# Editing a minibinder against a bacterial acylphosphatase

The target is a bacterial acylphosphatase, a small enzyme that hydrolyses acyl phosphates.

Target sequence: MERIRCTVHGRVQGVGFRYWTQKKATSLGLSGWVKNCSDGTVQLEATGLEEQLSDLVEALNEGPLFSKVTQVDCKRLQSSGATENEFLIND

The binder is a helical minibinder of 66 residues.

Starting sequence: SEEERLRLFERRARGQLERTGAYSEAHARRQSRLLRRLMGEGVSYDNAVDYAIFELGERVLRERAQ

Predicted complex (target, then binder):
Amino acid sequence: MERIRCTVHGRVQGVGFRYWTQKKATSLGLSGWVKNCSDGTVQLEATGLEEQLSDLVEALNEGPLFSKVTQVDCKRLQSSGATENEFLIND
Amino acid sequence: SEEERLRLFERRARGQLERTGAYSEAHARRQSRLLRRLMGEGVSYDNAVDYAIFELGERVLRERAQ
Repeated sequence: MERIRCTVHGRVQGVGFRYWTQKKATSLGLSGWVKNCSDGTVQLEATGLEEQLSDLVEALNEGPLFSKVTQVDCKRLQSSGATENEFLIND
Repeated sequence: SEEERLRLFERRARGQLERTGAYSEAHARRQSRLLRRLMGEGVSYDNAVDYAIFELGERVLRERAQ
């Protein structure tokens, strides 16, 4: 099990990004959370198998239909402290 | 007011649909009804808007795949 944190830039708020991410992450068997940030970005953390995390990141670079993703910054986190047993929308 | 928020949402949804070439007045009205229902169930405006636009996108993609 690995954990990543990603920050998604572009026209990504108010376009269904959080719910789209929840659906995608859940379908991949990932747990974690996604939220809107005050700087206009979408931030998430996801926990799961490396292959499914890679699939999520690939999907984030496309985003939902009405979004325009310009950049996705991801980093691997230390694998401690994860408490989620599903993928949640935080705000 | 709720009516002002619904009018703003309909304008936004229309703009989203027009940018993708998927404009439909019926889609915009359906999503406004969804937004009103979600807010009536206690969902915050920001979350209800985000969900309604998410659902609209999923519906458009399903229709394109048919």

The site spans target loop residues R11, Q13 to G16, L65, F66 and D91, along with helical residues F17 to W20 and K23. The starting binder meets it with helices 1 and 3 and serves as the first baseline, the best design so far, on which each step builds. All structures and binding outcomes here are computed predictions, not measurements.

## Step 1: Q16->Y / V49->A

Predicted binding is stronger with Q16->Y / V49->A. On helix 1, Q16 packs against target F66, while the larger tyrosine also reaches target V15, plausibly covering more nonpolar surface. Position 49 makes no steady target contact, and binder D50 loses its hydrogen bond to the target R18 backbone. Both edits enter the baseline.

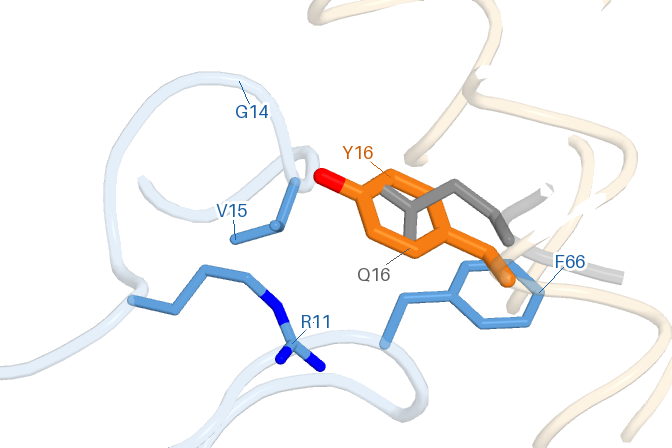
Q16->Y beside target V15 and F66, with the old side chain gray, the new one orange and target residues blue. In every panel, a dashed line is a polar contact in that particular model; the text goes by what most predictions agree on, which may be fewer bonds.

## Step 2: L17->I / N47->D

L17->I / N47->D gives a predicted loss. I17 improves on leucine's glancing contact with target F66. On helix 3, N47 hydrogen-bonds to target R18 and D91; aspartate forms a salt bridge with R18 but puts negative charge near D91. That repulsion may outweigh the new contacts, and the baseline stays.

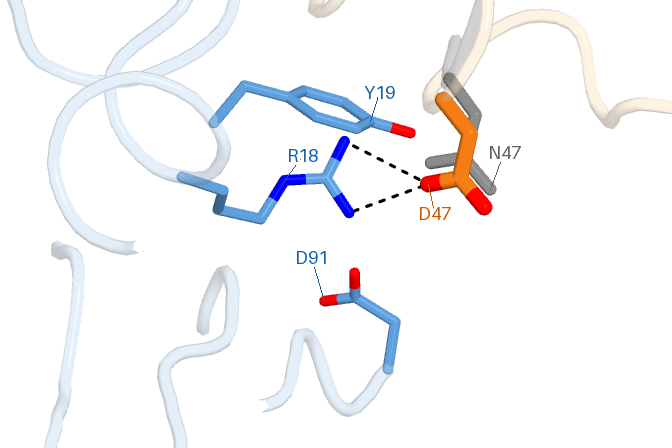
N47->D near target R18, Y19 and D91.

## Step 3: Y16->Q / G57->A

Y16->Q / G57->A scores below the baseline. A57 packs against target L65 and F66, which glycine only grazes, but glutamine at 16 gives up target V15, and binder N47 loses its bond to target D91. Removing the ring is a plausible cost. Neither edit is kept.

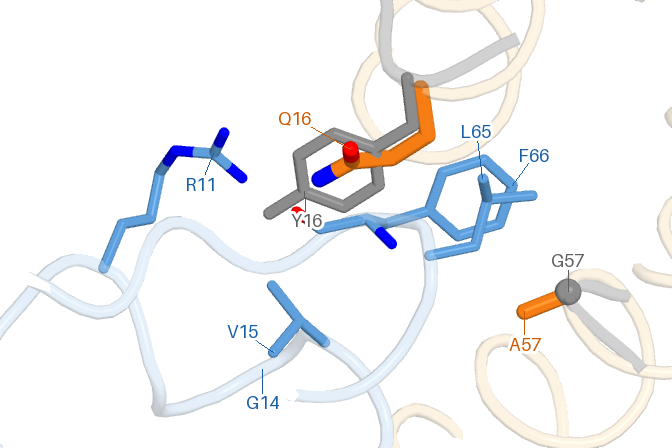
Y16->Q and G57->A with target V15, L65 and F66.

## Step 4: Q31->M / Y51->K / I53->F

Predicted affinity increases with Q31->M / Y51->K / I53->F. M31 brings helix 2 against target F66, where glutamine has no lasting contact. F53 keeps isoleucine's partners, target V15 and F66, and K51 rests on target Y19 as tyrosine does. Binder L17 now packs on F66 too, and binder R12 hydrogen-bonds to the target G14 backbone.

A fuller hydrophobic enclosure of F66 may explain the result, though no edit can be credited alone. All three are carried forward.

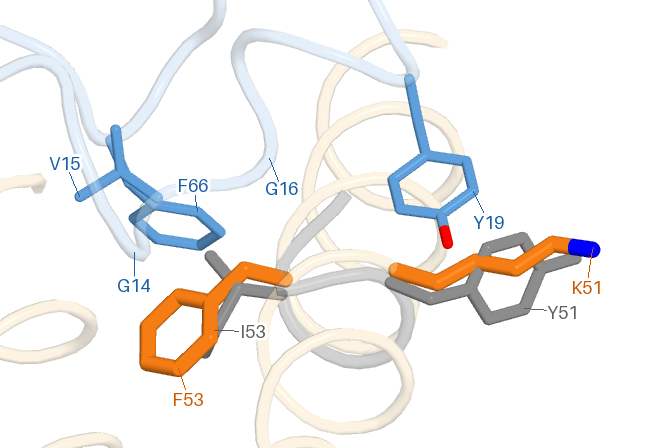
I53->F and Y51->K with target V15, Y19 and F66.

## Step 5: T20->V / G57->A / L61->D

Predicted binding is about the same with T20->V / G57->A / L61->D. Valine, shaped like threonine, keeps the packing on target L65 and F66, and A57 adds to it. Position 61 only skims L65 either way, while binder D50 stops packing on target G16. The baseline stands.

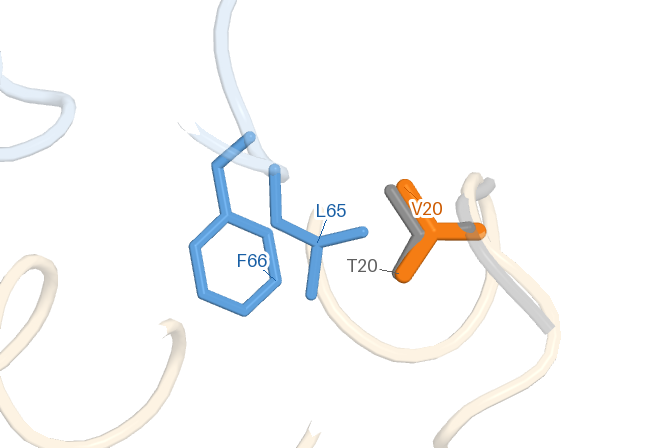
T20->V beside target L65 and F66.

## Step 6: T20->V / G57->A / R59->I

T20->V / G57->A / R59->I scores level with the baseline. V20 and A57 again meet target L65 and F66, and position 59 stays out of steady contact. Binder R19 and E58 gain packing on target R11 and K23 respectively, but binder L56 loses F66. Contacts seem merely redistributed, and nothing is kept.

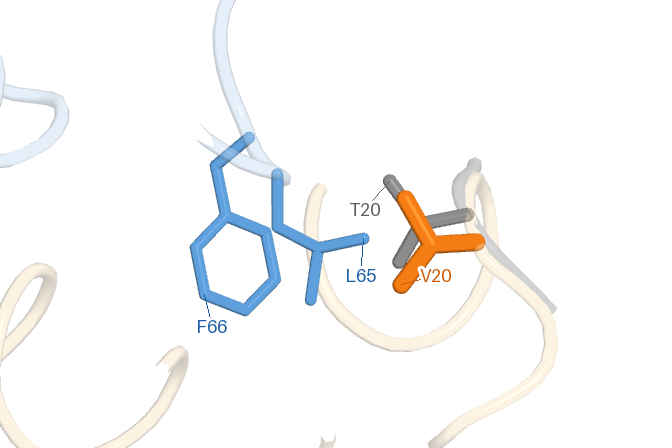
T20->V with target L65 and F66.

## Step 7: D46->H / L56->I

Predicted affinity holds steady with D46->H / L56->I. Either residue at 46 just brushes target R18, so its charge probably matters little. Isoleucine preserves leucine's hydrophobic contact with target F66. The baseline is unchanged.

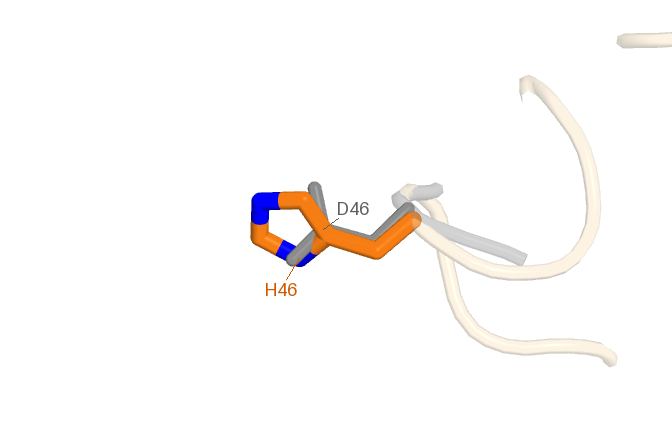
D46->H, with no target residue near enough to be drawn.

## Step 8: T20->Q / N47->S / D50->G

T20->Q / N47->S / D50->G brings a large predicted loss. Q20 still packs on target L65 and F66, but S47 drops the hydrogen bond to target R18. D50 has a salt bridge with R18 and hydrogen bonds to the target V15 and G16 backbone, all lost with glycine. The bond from binder R12 to target G14 also goes.

Backbone NH groups beside an arginine make a natural anion site, so emptying it is the likely main cost. The edits are dropped.

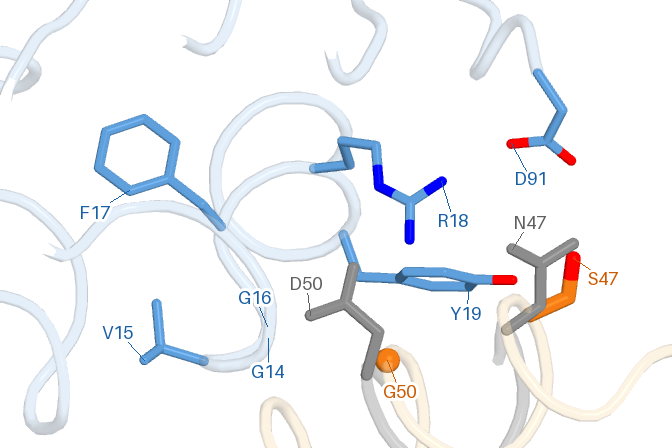
D50->G and N47->S by target V15, G16 and R18.

## Step 9: L17->Y / R19->F / E58->V

Predicted binding is far weaker with L17->Y / R19->F / E58->V. Binder F19 replaces a like-charge approach to target R11 with packing. However, Y17 loses leucine's contact with target F66, and V58 cannot keep glutamate's salt bridge to target K23. Either loss could be responsible, and the baseline stays.

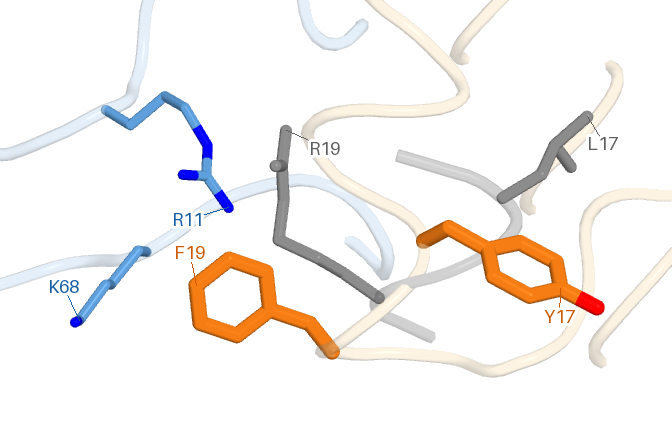
R19->F and L17->Y with target R11 and K68, the old binder overlaid on the new pose.

## Step 10: Y16->N / F53->L / F54->R

Predicted affinity decreases sharply with Y16->N / F53->L / F54->R. N16 hydrogen-bonds to the target G14 backbone but gives up tyrosine's packing on target R11 and V15. L53 retains V15 and F66. R54 lies where phenylalanine does, against target G16, Y19, W20 and K23, but brings positive charge close to that lysine.

Binder D50 shifts its backbone bonding from target V15 toward F17, R18 and Y19, and binder R12 loses G14. Lost aromatic surface and charge repulsion probably both contribute. The edits are discarded.

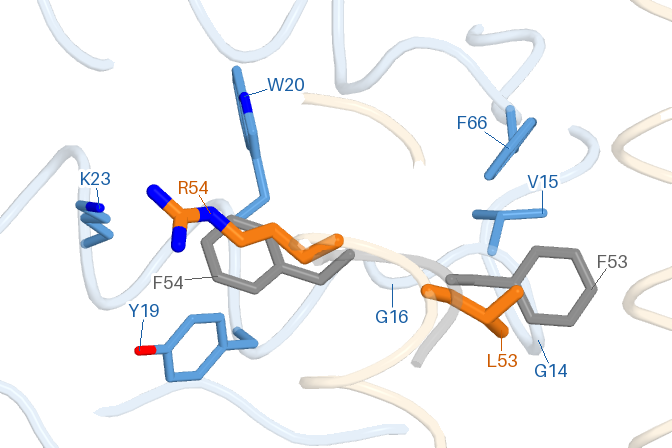
F54->R and F53->L among target V15, Y19, W20, K23 and F66.

## Step 11: N47->Q / D50->N

The N47->Q / D50->N variant is expected to be a much weaker binder. The longer Q47 loses the hydrogen bond to target R18. N50 still bonds to the target backbone, now at G16 and F17, but cannot form the salt bridge. Together with step 8, this suggests that charge matters here, although position 47 changes both times. The baseline keeps N47 and D50.

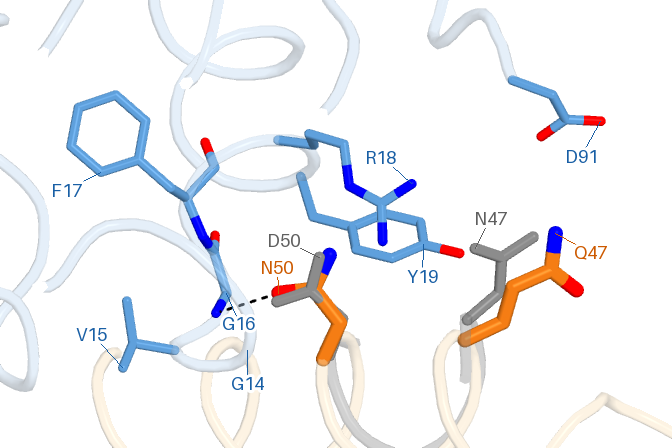
D50->N and N47->Q near target G16, F17, R18 and D91.

## Step 12: R12->K / Y16->Q / T20->V

R12->K / Y16->Q / T20->V leaves predicted binding essentially unchanged. K12 preserves the hydrogen bond to the target G14 backbone, and V20 the packing on target L65 and F66, though binder L56 loses F66. Q16 trades packing on target R11 and V15 for a hydrogen bond to R11. That bond may compensate, so the ring at 16 appears dispensable in this setting. The baseline remains.

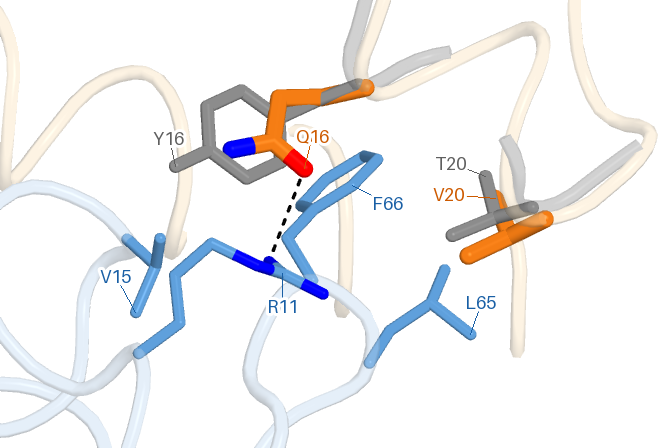
Y16->Q and T20->V with target R11, V15, L65 and F66.

## Step 13: R19->Q / F54->N

Predicted binding is weaker with R19->Q / F54->N. Binder Q19 exchanges like-charge proximity for a hydrogen bond to target R11, and binder E58 gains packing on target K23. Yet the small, polar N54 holds only target Y19, leaving G16, W20 and K23. That lost coverage likely dominates, and both edits are dropped.

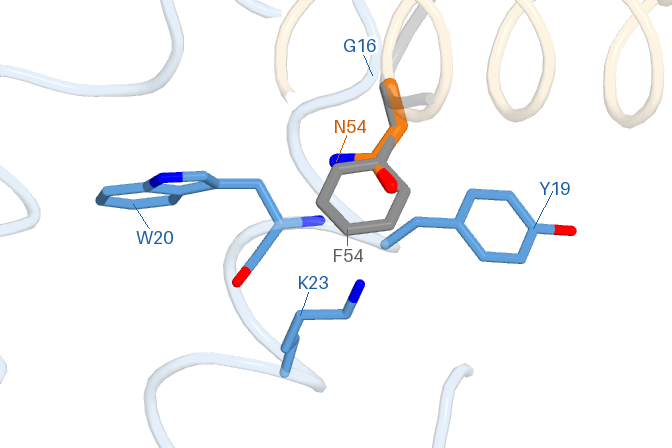
F54->N facing target G16, Y19, W20 and K23.

## Step 14: F53->L / E58->K

F53->L / E58->K scores far below the baseline. L53 still meets target V15 and F66, though with a smaller side chain. Reversing the charge at 58 removes the salt bridge to target K23, and binder R12 loses its bond to target G14. Each edit echoes an earlier large predicted loss, in step 9 or 10, so neither can be singled out. The baseline holds.

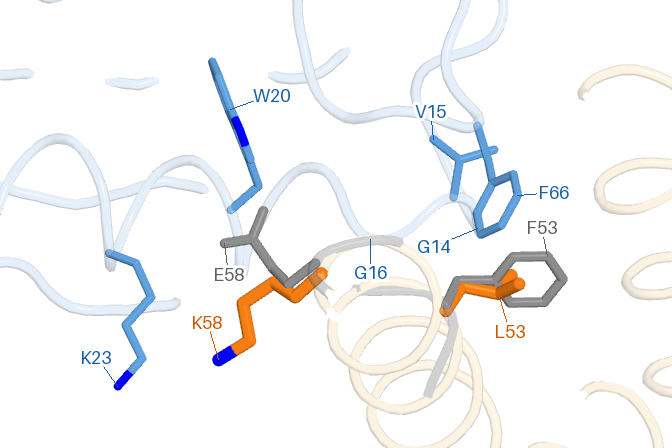
F53->L and E58->K with target V15, K23 and F66.

## Step 15: K51->R / L56->M / L61->F

Predicted affinity is about level with K51->R / L56->M / L61->F. R51 lies against target Y19 as lysine does, and M56 keeps the contact with target F66, both conservative swaps. F61 packs on target L65, which leucine hardly reaches, without evident benefit. None is adopted.

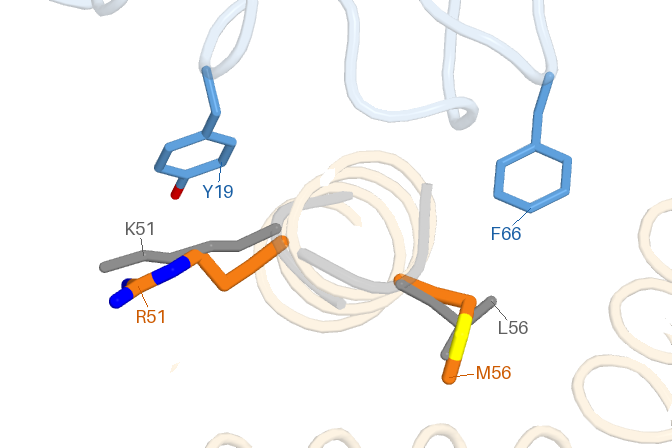
K51->R and L56->M beside target Y19 and F66.

## Step 16: R19->M / F54->H / G57->W

Predicted binding is much weaker with R19->M / F54->H / G57->W. The complex has no reliable pose, so new contacts cannot explain the result. Histidine is more polar than F54, and tryptophan may crowd target L65 and F66 where alanine fits, but these are guesses. The baseline stays.

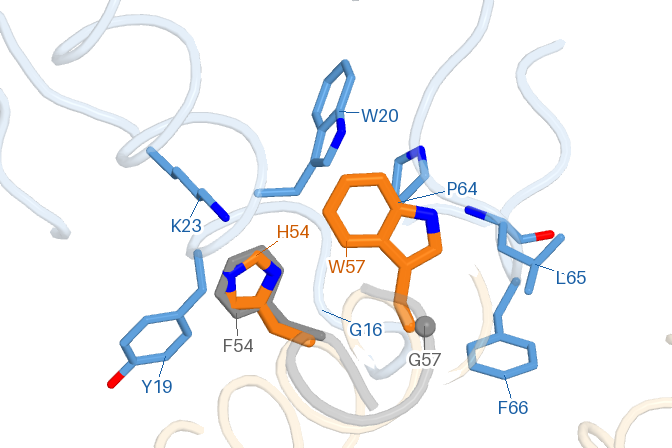
F54->H and G57->W with target Y19, W20, L65 and F66.

## Step 17: R12->T / K51->L / L56->F

A large predicted loss follows R12->T / K51->L / L56->F. Threonine, probably too short, loses arginine's hydrogen bond and packing at target G14. L51 keeps target Y19, but F56 makes only marginal contact with target F66, where leucine packs. Both losses may matter, and the edits are dropped.

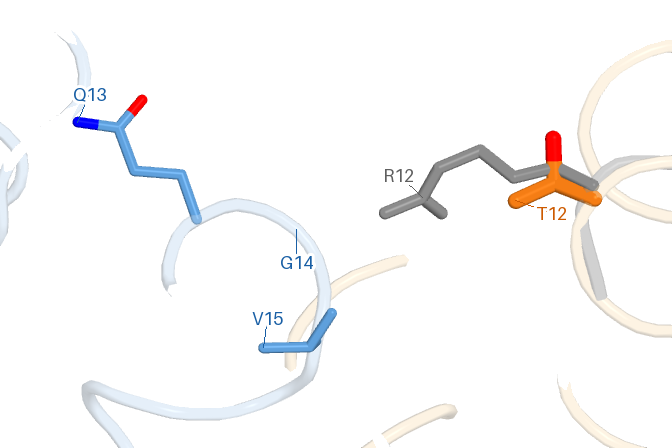
R12->T near target Q13, G14 and V15.

## The resulting design

The best design is the step 4 baseline, carrying Q16->Y / Q31->M / V49->A / Y51->K / I53->F. It is expected to be a far stronger binder than the start, and its interface is confidently modelled.

Final sequence: SEEERLRLFERRARGYLERTGAYSEAHARRMSRLLRRLMGEGVSYDNAADKAFFELGERVLRERAQ

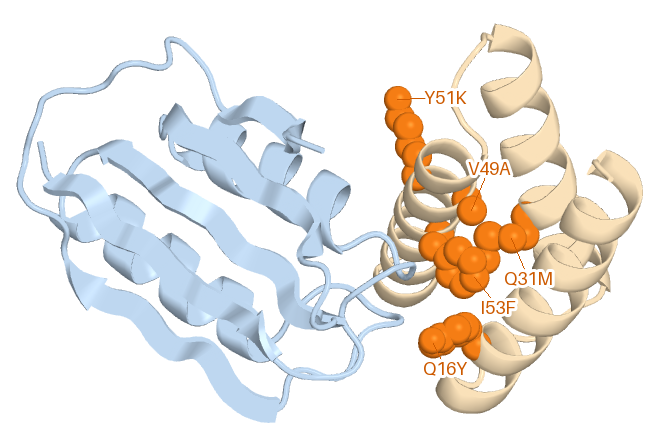
The final complex, with the target pale blue, the binder pale orange and side chains that differ from the start as orange spheres.

## What this target wants

Since edits come in groups, preferences at single positions are inferences. The predictions favor a polar anchor: aspartate at binder position 50 against the target's V15 and G16 backbone and R18, supported by asparagine at 47. They also favor a long donor at 12, arginine or lysine, for target G14, and glutamate at 58 for target K23.

Around target V15, L65 and F66, they favor largely hydrophobic packing from binder Y16, L17, T20, M31, F53, L56 and V60, with binder F54 covering target Y19 and W20. Valine at 20, alanine at 57, arginine at 51, isoleucine or methionine at 56 and, in some settings, glutamine at 16 appear tolerated.

Changes to avoid are those accompanying predicted losses: removing the charge at 50 or 58, placing an acid at 47 near target D91, shortening 12, putting leucine at 53 or polar residues at 54, and adding bulky aromatics at 17, 56 or 57.